The target is the acyl-CoA thioesterase-like N-terminal HotDog domain-containing protein from Pseudomonadota.

Target sequence: MNTTSLALFIEQSPYALNYGTEILSAEEYVECVTQWREIFTGNPLLRAWHGGIVSGVLELTGTLAAIRAANNQNCGLISINTSYLRPTSGDKAMFSRANIVRSGKQIQTINAVAWQNSLEEPTAIASLTFVNAR

Starting binder, the first baseline: SEKQMEQMIVAAANIRHDADQKGNKELAKQLAELMKARKNKKKFKKLLKEVIKEASKDPSMALEAEVLKGMLKVLENGDFESFKAAVAKLDQ

Structure prediction before any mutation:
Amino acid sequence: MNTTSLALFIEQSPYALNYGTEILSAEEYVECVTQWREIFTGNPLLRAWHGGIVSGVLELTGTLAAIRAANNQNCGLISINTSYLRPTSGDKAMFSRANIVRSGKQIQTINAVAWQNSLEEPTAIASLTFVNAR
Amino acid sequence: SEKQMEQMIVAAANIRHDADQKGNKELAKQLAELMKARKNKKKFKKLLKEVIKEASKDPSMALEAEVLKGMLKVLENGDFESFKAAVAKLDQ
């Protein structure tokens, strides 16, 4: 499934449209960017992204990787485990990347990472498990 | 290098945010397209020249335009230090 088809999936999903996430590349992995908006504020004193938004973007990025690998939009998330490593600073874009760890006929395991300054300094990481629809 | 491109894309995303906040929708749109071209150096360089022209029209984006010009110097002659200096000045 190419970048254009994945972008159409986002446009048809109200949940995904709410983030405004954009695909930068979808080759060996899916990489995205999400621009800061004030409604994403989690900690107003720190001006940091709400952790739920960060995890939701990692889920979306992981979903894009899953449907691309399966060539099938009918993938259901079974679990997501997100670890927050650093505050994701407000007024800055958030980058995300997802890669397949294991792709079986029924089950896919995906790792995702979020960063702002460098991929070597992630702000959050996630492990995701998807089930492919029949 | 991959690492230098990563830092240029981070800078482009942050300049895009600033352009959007200042109401410069055309610059923000061009920066979004620039970021999508990260895997194609020839296309990236072509789009970067267009982004520089657009940024240069807006006096409120003068420091951002210098960062973008620094990216072009990275692509043309490997001058990563000028890019970093421009980023540091913008961050002040």

Every structure and every binding effect described here is computed; none has been measured.

## Variant 1: positions 10, 14, 36 and 38

How would V10S and N14Y on helix 1, K36S on helix 2 and R38K in the following loop, made together, change the interaction with the target?

Result: They are predicted to weaken it greatly, so the baseline stays. In the baseline, the binder's Val10 rests against the target's Phe95, and Arg38 forms a salt bridge with the target's Glu31. Asn14 and Lys36 make only light contacts. The variant has no reliably predicted pose, so its new contacts can't be read. Swapping apolar valine for polar serine beside Phe95 may contribute, but the four mutations aren't separated.

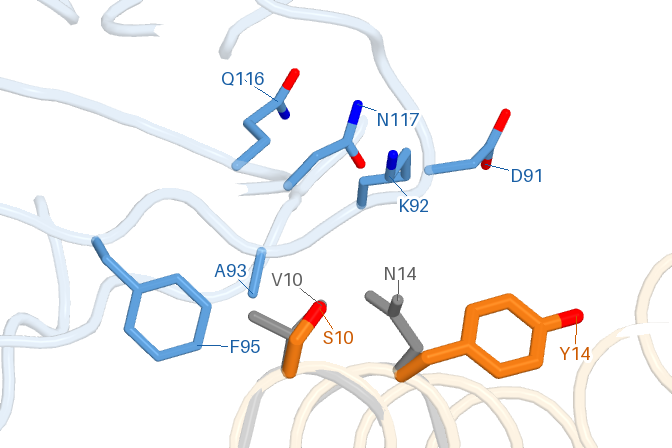
Close-up of V10S and N14Y laid onto the earlier pose, old side chains gray, new ones orange, and target residues Asp91, Lys92, Ala93, Phe95, Gln116 and Asn117 blue. These views use one predicted model apiece and draw its polar contacts as dashes; only those that persist from model to model count as bonds in the text.

## Variant 2: positions 10 and 36

Explain how V10W on helix 1, together with K36M on helix 2, changes binding to the target.

Result: The pair is expected to erode binding severely, and the baseline is kept. Val10 starts out against the target's Phe95, while Lys36 skims Ile23 and Leu24. Once again the predicted placement is too uncertain to interpret. Tryptophan is apolar like valine but far larger, so crowding is a plausible cause. The loss of lysine's charge is another.

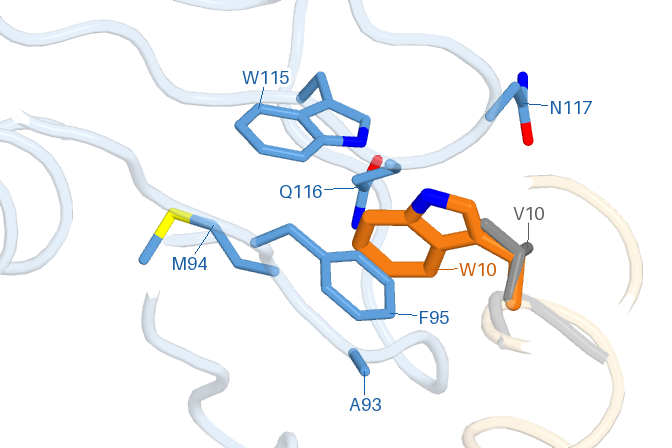
Close-up of V10W laid onto the earlier pose, with target residues Ala93, Met94, Phe95, Trp115, Gln116 and Asn117.

## Variant 3: positions 6 and 14

Could you give a verdict on E6G plus N14F, both on helix 1: a help, a hindrance, or neither for binding the target?

Result: A hindrance, by prediction, though not among the most severe; the baseline stands. Glu6 originally touches the target's Ser118 and Leu119 lightly, and Asn14 does the same at Lys92 and Ala93. In the variant the binder sits differently: Phe14 lies against the target's Asn111, Ile125 and Ala126, and Gly6 lightly meets Arg97 and Leu119. The large aromatic ring may favor this other surface, but E6G could also matter.

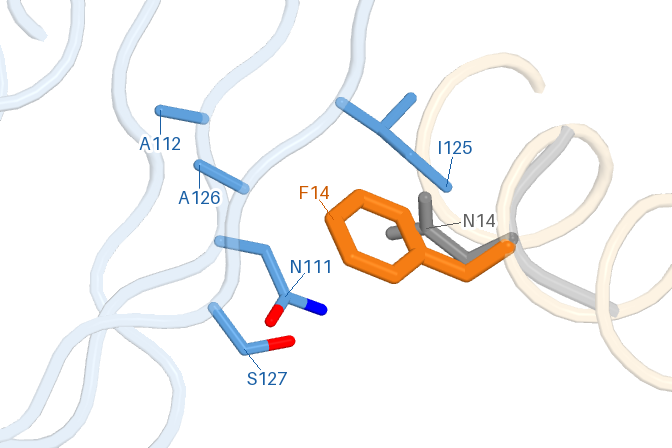
Close-up of N14F with the old binder laid onto the new pose, showing target residues Asn111, Ala112, Ile125, Ala126 and Ser127.

## Variant 4: positions 6, 10, 14 and 16

How would E6I, V10N, N14W and R16K, all on helix 1, change the interaction with the target?

Result: The prediction is that they would weaken it greatly, leaving the baseline in place. Baseline Arg16 forms a salt bridge with the target's Glu22 and lies along Gln35, while Val10 covers Phe95. None of the replacement contacts can be trusted, because the pose is unclear. R16K keeps the positive charge, whereas V10N puts a polar group beside Phe95, a possible cost among four mutations.

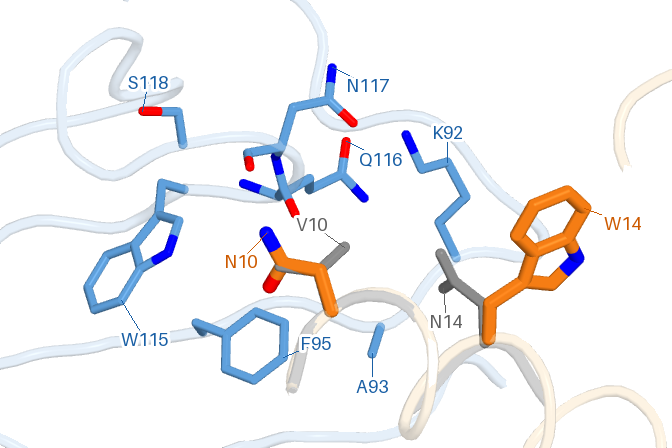
Close-up of V10N and N14W laid onto the earlier pose, with target residues Lys92, Ala93, Phe95, Trp115, Gln116, Asn117 and Ser118.

## Variant 5: positions 6 and 38

Explain how E6A on helix 1 and R38F in the loop after helix 2 change binding to the target.

Result: Together they are modelled as eroding binding heavily; neither is carried forward. The baseline's Arg38 pairs with the target's Glu31, and Glu6 lightly touches Ser118 and Leu119. The variant's pose is not dependable. Phenylalanine carries no charge to answer Glu31, which probably hurts, though E6A also removes a charge.

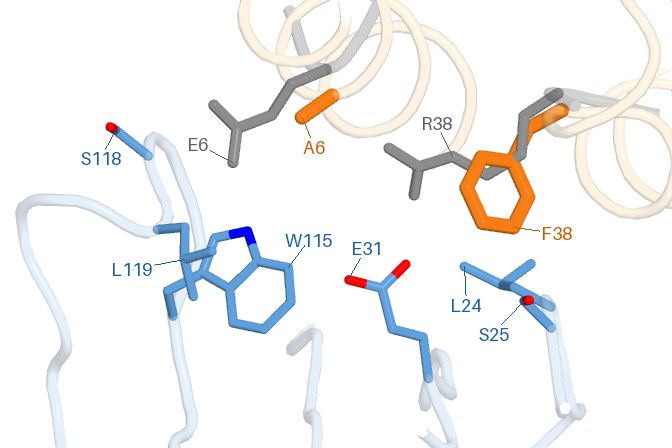
Close-up of R38F and E6A, with target residues Leu24, Ser25, Glu31, Trp115, Ser118 and Leu119.

## Variant 6: positions 6, 9, 51 and 92

What is the verdict on E6D and I9A on helix 1, V51L on helix 3 and Q92D in the terminal loop: a help, a hindrance, or neither?

Result: A hindrance to predicted binding, so the baseline remains. Ala9 still meets the target's Phe95, as Ile9 did, but Asp6 loses the light contact with Ser118 and Leu119. Positions 51 and 92 touch nothing before or after. Val10 gains contact with Asn117, and Asn14's side chain hydrogen-bonds to the backbone of Ala93. Against that, Arg16 leaves Gln35 and Arg38 nears the like-charged Arg97. Alanine's smaller apolar surface may be part of the cost.

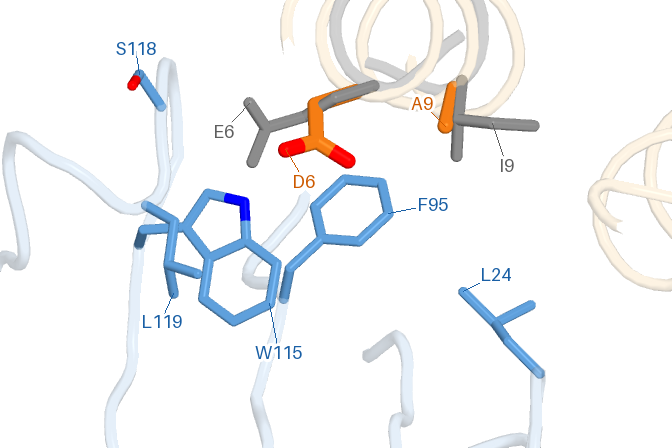
Close-up of I9A and E6D, with target residues Leu24, Phe95, Trp115, Ser118 and Leu119.

## Variant 7: position 16

How would R16S, a single mutation on helix 1, change the interaction with the target?

Result: It would weaken it, according to the prediction, and the baseline is unchanged. Arg16 has a salt bridge with the target's Glu22 and contact with Gln35; Ser16 only brushes Gln35. Lys36 takes up a salt bridge with Glu22, Ala13's backbone hydrogen-bonds to Gln35, and Asn14's side chain reaches the backbone of Ala93. Serine is short and uncharged, and these gains apparently don't repay the loss here.

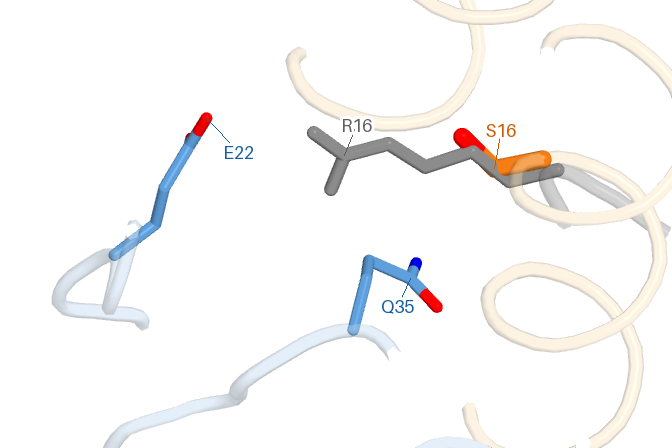
Close-up of R16S, with target residues Glu22 and Gln35.

## Variant 8: positions 6, 13, 17 and 38

Explain how E6S, A13I and H17M on helix 1, with R38E in the loop, change binding to the target.

Result: The set is predicted to erode binding drastically, and the baseline holds. Before the change, Ala13 sits against the target's Phe95, His17 against Trp36 and Asp91, and Arg38 pairs with Glu31. Afterward no contact can be assigned with confidence. R38E would set a negative charge against the negative Glu31, a likely penalty, but the others may share in it.

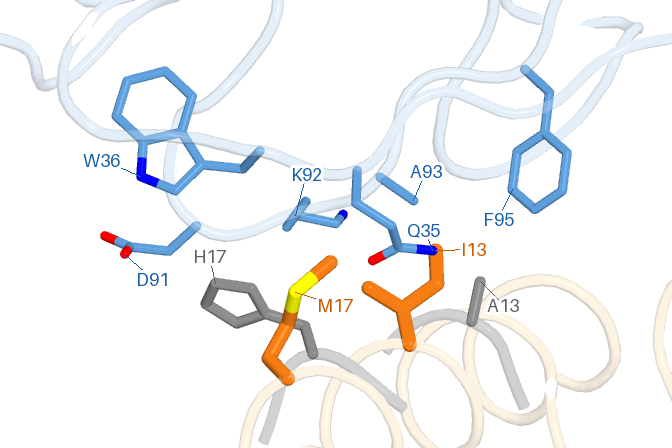
Close-up of H17M and A13I laid onto the earlier pose, with target residues Gln35, Trp36, Asp91, Lys92, Ala93 and Phe95.

## Variant 9: position 38

Is R38K, alone in the loop after helix 2, a help, a hindrance, or neither for binding the target?

Result: A help, by prediction, and R38K enters the new baseline. Lys38 keeps the salt bridge with the target's Glu31, as expected when positive charge is conserved. The neighboring Lys39 gains contact with Glu27. Lys38 also comes near the like-charged Arg97, so the contacts only partly explain the gain.

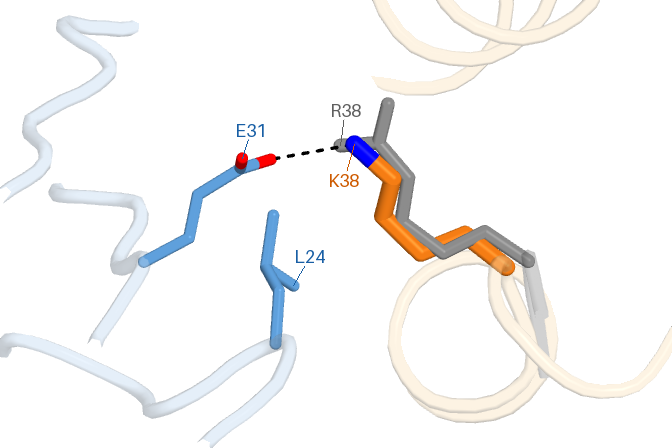
Close-up of R38K, with target residues Leu24 and Glu31.

## Variant 10: positions 6 and 20

How would E6Q and D20Q, both on helix 1, change the interaction with the target?

Result: They are expected to weaken it, so the R38K baseline stays. In that baseline Glu6 forms a salt bridge with the target's Arg97; Gln6 only skims Trp115 and Leu119. Gln20 gains a faint contact with Gln35 where Asp20 had none, and Met35 loses Val33. Glutamine's lack of charge explains the lost salt bridge, though not necessarily the whole decline.

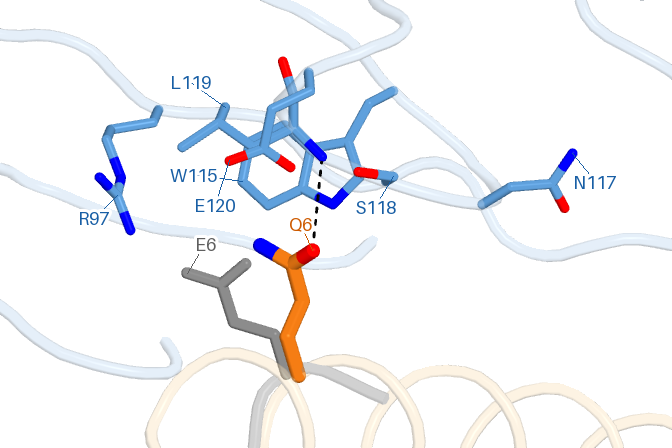
Close-up of E6Q, with target residues Arg97, Trp115, Asn117, Ser118, Leu119 and Glu120.

## Variant 11: positions 13 and 20

Explain how A13G and D20Q, both on helix 1, change binding to the target.

Result: In this baseline they are predicted to erode binding badly, and neither is kept. Ala13 lies against the target's Phe95; Gly13 has only slight contact with Gln35, Ala93 and Phe95. Gln20 lightly meets Gln35. Glycine has almost no side chain to offer Phe95, but these contacts alone don't account for so large a drop.

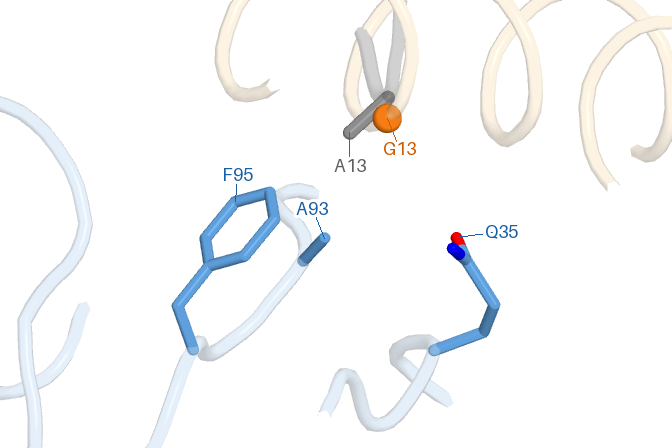
Close-up of A13G, with target residues Gln35, Ala93 and Phe95.

## Variant 12: position 17

What is the verdict on H17R, a lone mutation on helix 1: a help, a hindrance, or neither?

Result: A serious hindrance to predicted binding; the baseline stays. Arg17 remains beside the target's Asp91 and adds a salt bridge to it. Glu6 gains contact with Ser118 and a side-chain hydrogen bond to the backbone of Leu119, while Ala13's backbone bonds to Gln35. Elsewhere, Arg16 loses Gln35, Met35 loses Val33 and Lys39 loses Glu27. Those losses may matter, but the contacts don't settle why the drop is so large.

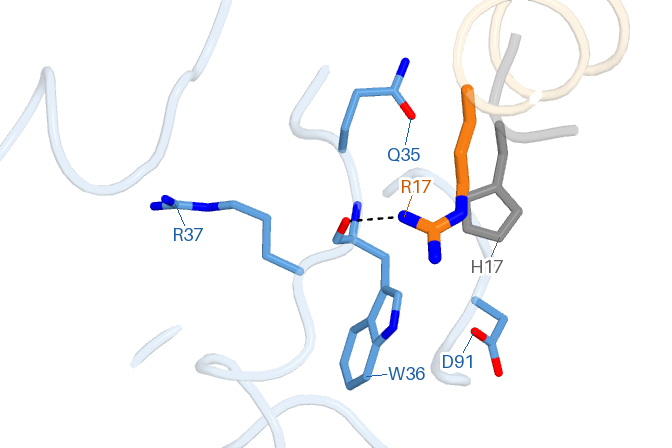
Close-up of H17R, with target residues Gln35, Trp36, Arg37 and Asp91.

## Variant 13: positions 9, 16, 17 and 32

How would I9L, R16S and H17V on helix 1, together with A32I on helix 2, change the interaction with the target?

Result: They are predicted to strengthen it, and all four join the baseline. Leu9 keeps Ile9's contact with the target's Phe95. Val17 reaches Gln35, Trp36, Asp91 and Ala93, and Ile32 covers Glu22 and Gln35. Ser16 trades the Glu22 salt bridge for a hydrogen bond to Gln35. Asn14 and Gln21 gain hydrogen bonds, to the Ala93 backbone and to Asp91, while Met35 and Lys39 lose some contacts. Added apolar surface at 17 and 32 may help, but the set can't be divided.

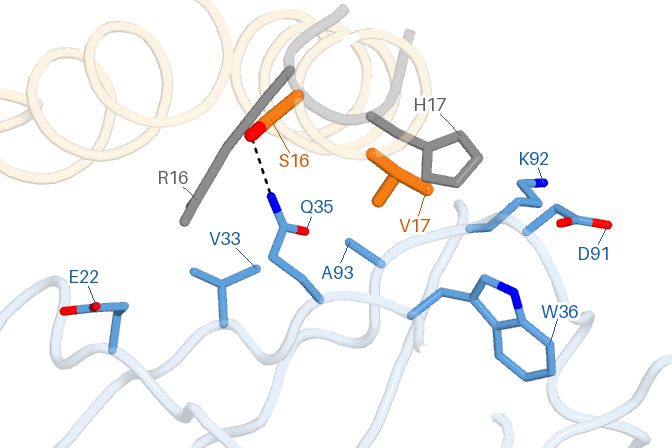
Close-up of H17V and R16S, with target residues Glu22, Val33, Gln35, Trp36, Asp91, Lys92 and Ala93.

## Variant 14: positions 13 and 32

Explain how A13L on helix 1 and I32V on helix 2 change binding to the target.

Result: The pair is computed to erode binding sharply; the baseline is retained. Ala13 sits against the target's Phe95, and Ile32 against Glu22 and Gln35. The variant gives no pose firm enough to show what replaces them. Leucine may be too bulky at 13, while valine offers slightly less surface at 32; the two effects are not isolated.

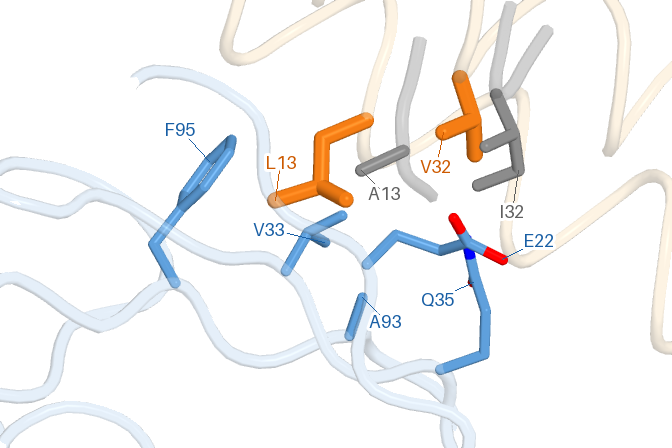
Close-up of A13L and I32V, with target residues Glu22, Val33, Gln35, Ala93 and Phe95.

## Variant 15: positions 14 and 39

Would N14L on helix 1 with K39V in the loop be a help, a hindrance, or neither for binding the target?

Result: A major hindrance, by prediction, so both are dropped. Asn14 contacts the target's Lys92, and its side chain hydrogen-bonds to the backbone of Ala93. Lys39 lies lightly near Glu27 and Tyr29. The new arrangement is unresolved. Leucine's side chain cannot make that hydrogen bond, a likely cost, though K39V also removes a positive charge.

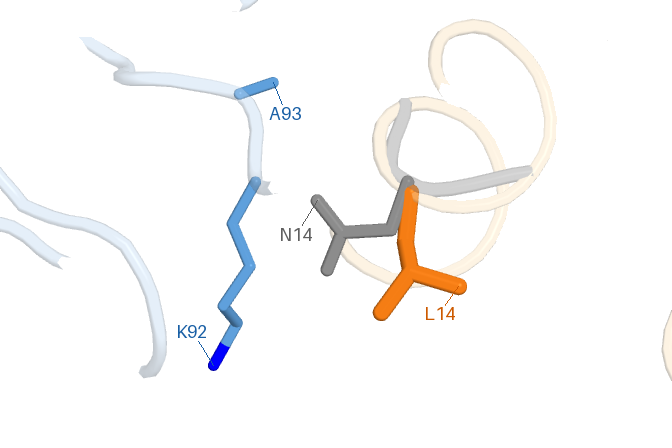
Close-up of N14L laid onto the earlier pose, with target residues Lys92 and Ala93.

## Variant 16: position 40

How would N40D, in the loop after helix 2, change the interaction with the target?

Result: It likely wouldn't change it, by prediction, and the baseline stays as it is. Neither Asn40 nor Asp40 has a steady contact with the target, which fits the absence of a clear effect despite the added negative charge.

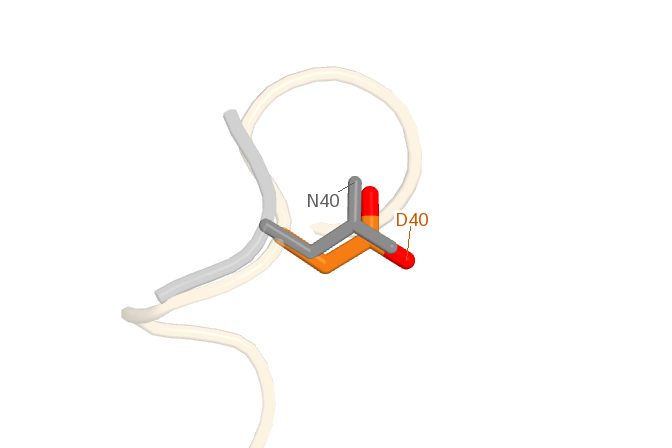
Close-up of N40D, where no target residue is close enough to be drawn.

## Variant 17: positions 13 and 20

Explain how A13G and D20Q on helix 1, now made in the current baseline, change binding to the target.

Result: Here they are predicted to boost binding, and both are carried forward. Gly13 again has only slight contact with the target's Gln35, Ala93 and Phe95, and Gln20 grazes Gln35. This time, Val17 gains Lys92 and Met35 gains Phe95. The smaller residue at 13 may let neighbors sit better, but D20Q came with it. The same pair fared very differently before positions 9, 16, 17 and 32 changed, so its effect depends on context.

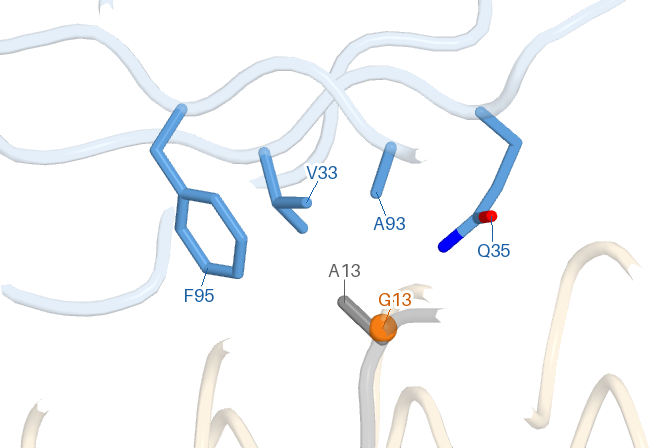
Close-up of A13G, with target residues Val33, Gln35, Ala93 and Phe95.

## The final design

This last baseline is the overall best, and its predicted binding is far stronger than the start's. It carries I9L, A13G, R16S, H17V, D20Q, A32I and R38K.

Final sequence: SEKQMEQMLVAAGNISVDAQQKGNKELAKQLIELMKAKKNKKKFKKLLKEVIKEASKDPSMALEAEVLKGMLKVLENGDFESFKAAVAKLDQ

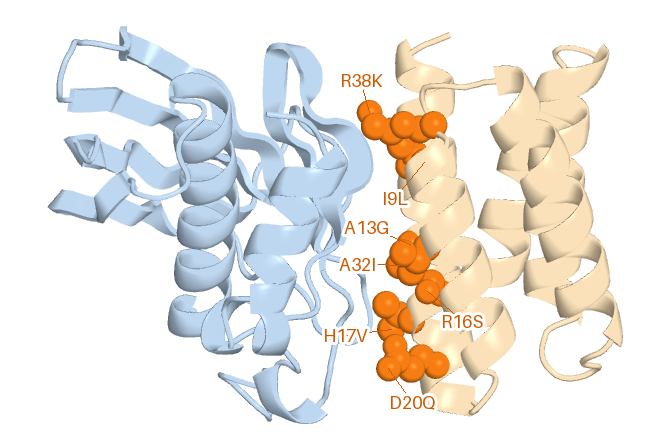
The whole final complex, target pale blue and binder pale orange, with side chains that differ from the start shown as orange spheres.

## What this target wants from a binder

The predictions favor an apolar core on helix 1 and helix 2. Leu9 and Met35 meet the target's Phe95, Val17 spans the Gln35 to Ala93 region, and Ile32 covers Glu22 and Gln35. Val10 is best left alone: serine, asparagine and tryptophan all appear in failed sets, though never by themselves. Position 13 favors a small residue, with glycine helping only in the later context.

Around that core, polar groups need matching partners. Asn14 suits the backbone of Ala93, and its aromatic and leucine replacements all sit in losing sets. Glu6 is worth keeping, since no replacement tried there came out ahead, although each had company. Gln21 hydrogen-bonds to Asp91.

The target's acidic residues favor lysines: Lys3 for Glu120, Lys36 for Glu22, Lys38 for Glu31 and Lys39 for Glu27. Avoid losing or reversing charge at 38. Yet charge alone isn't enough, as H17R shows: it gains a salt bridge and still does far worse. Finally, retest mutations when their neighbors change; R16S loses alone but belongs to a winning set, and A13G with D20Q goes from harmful to helpful.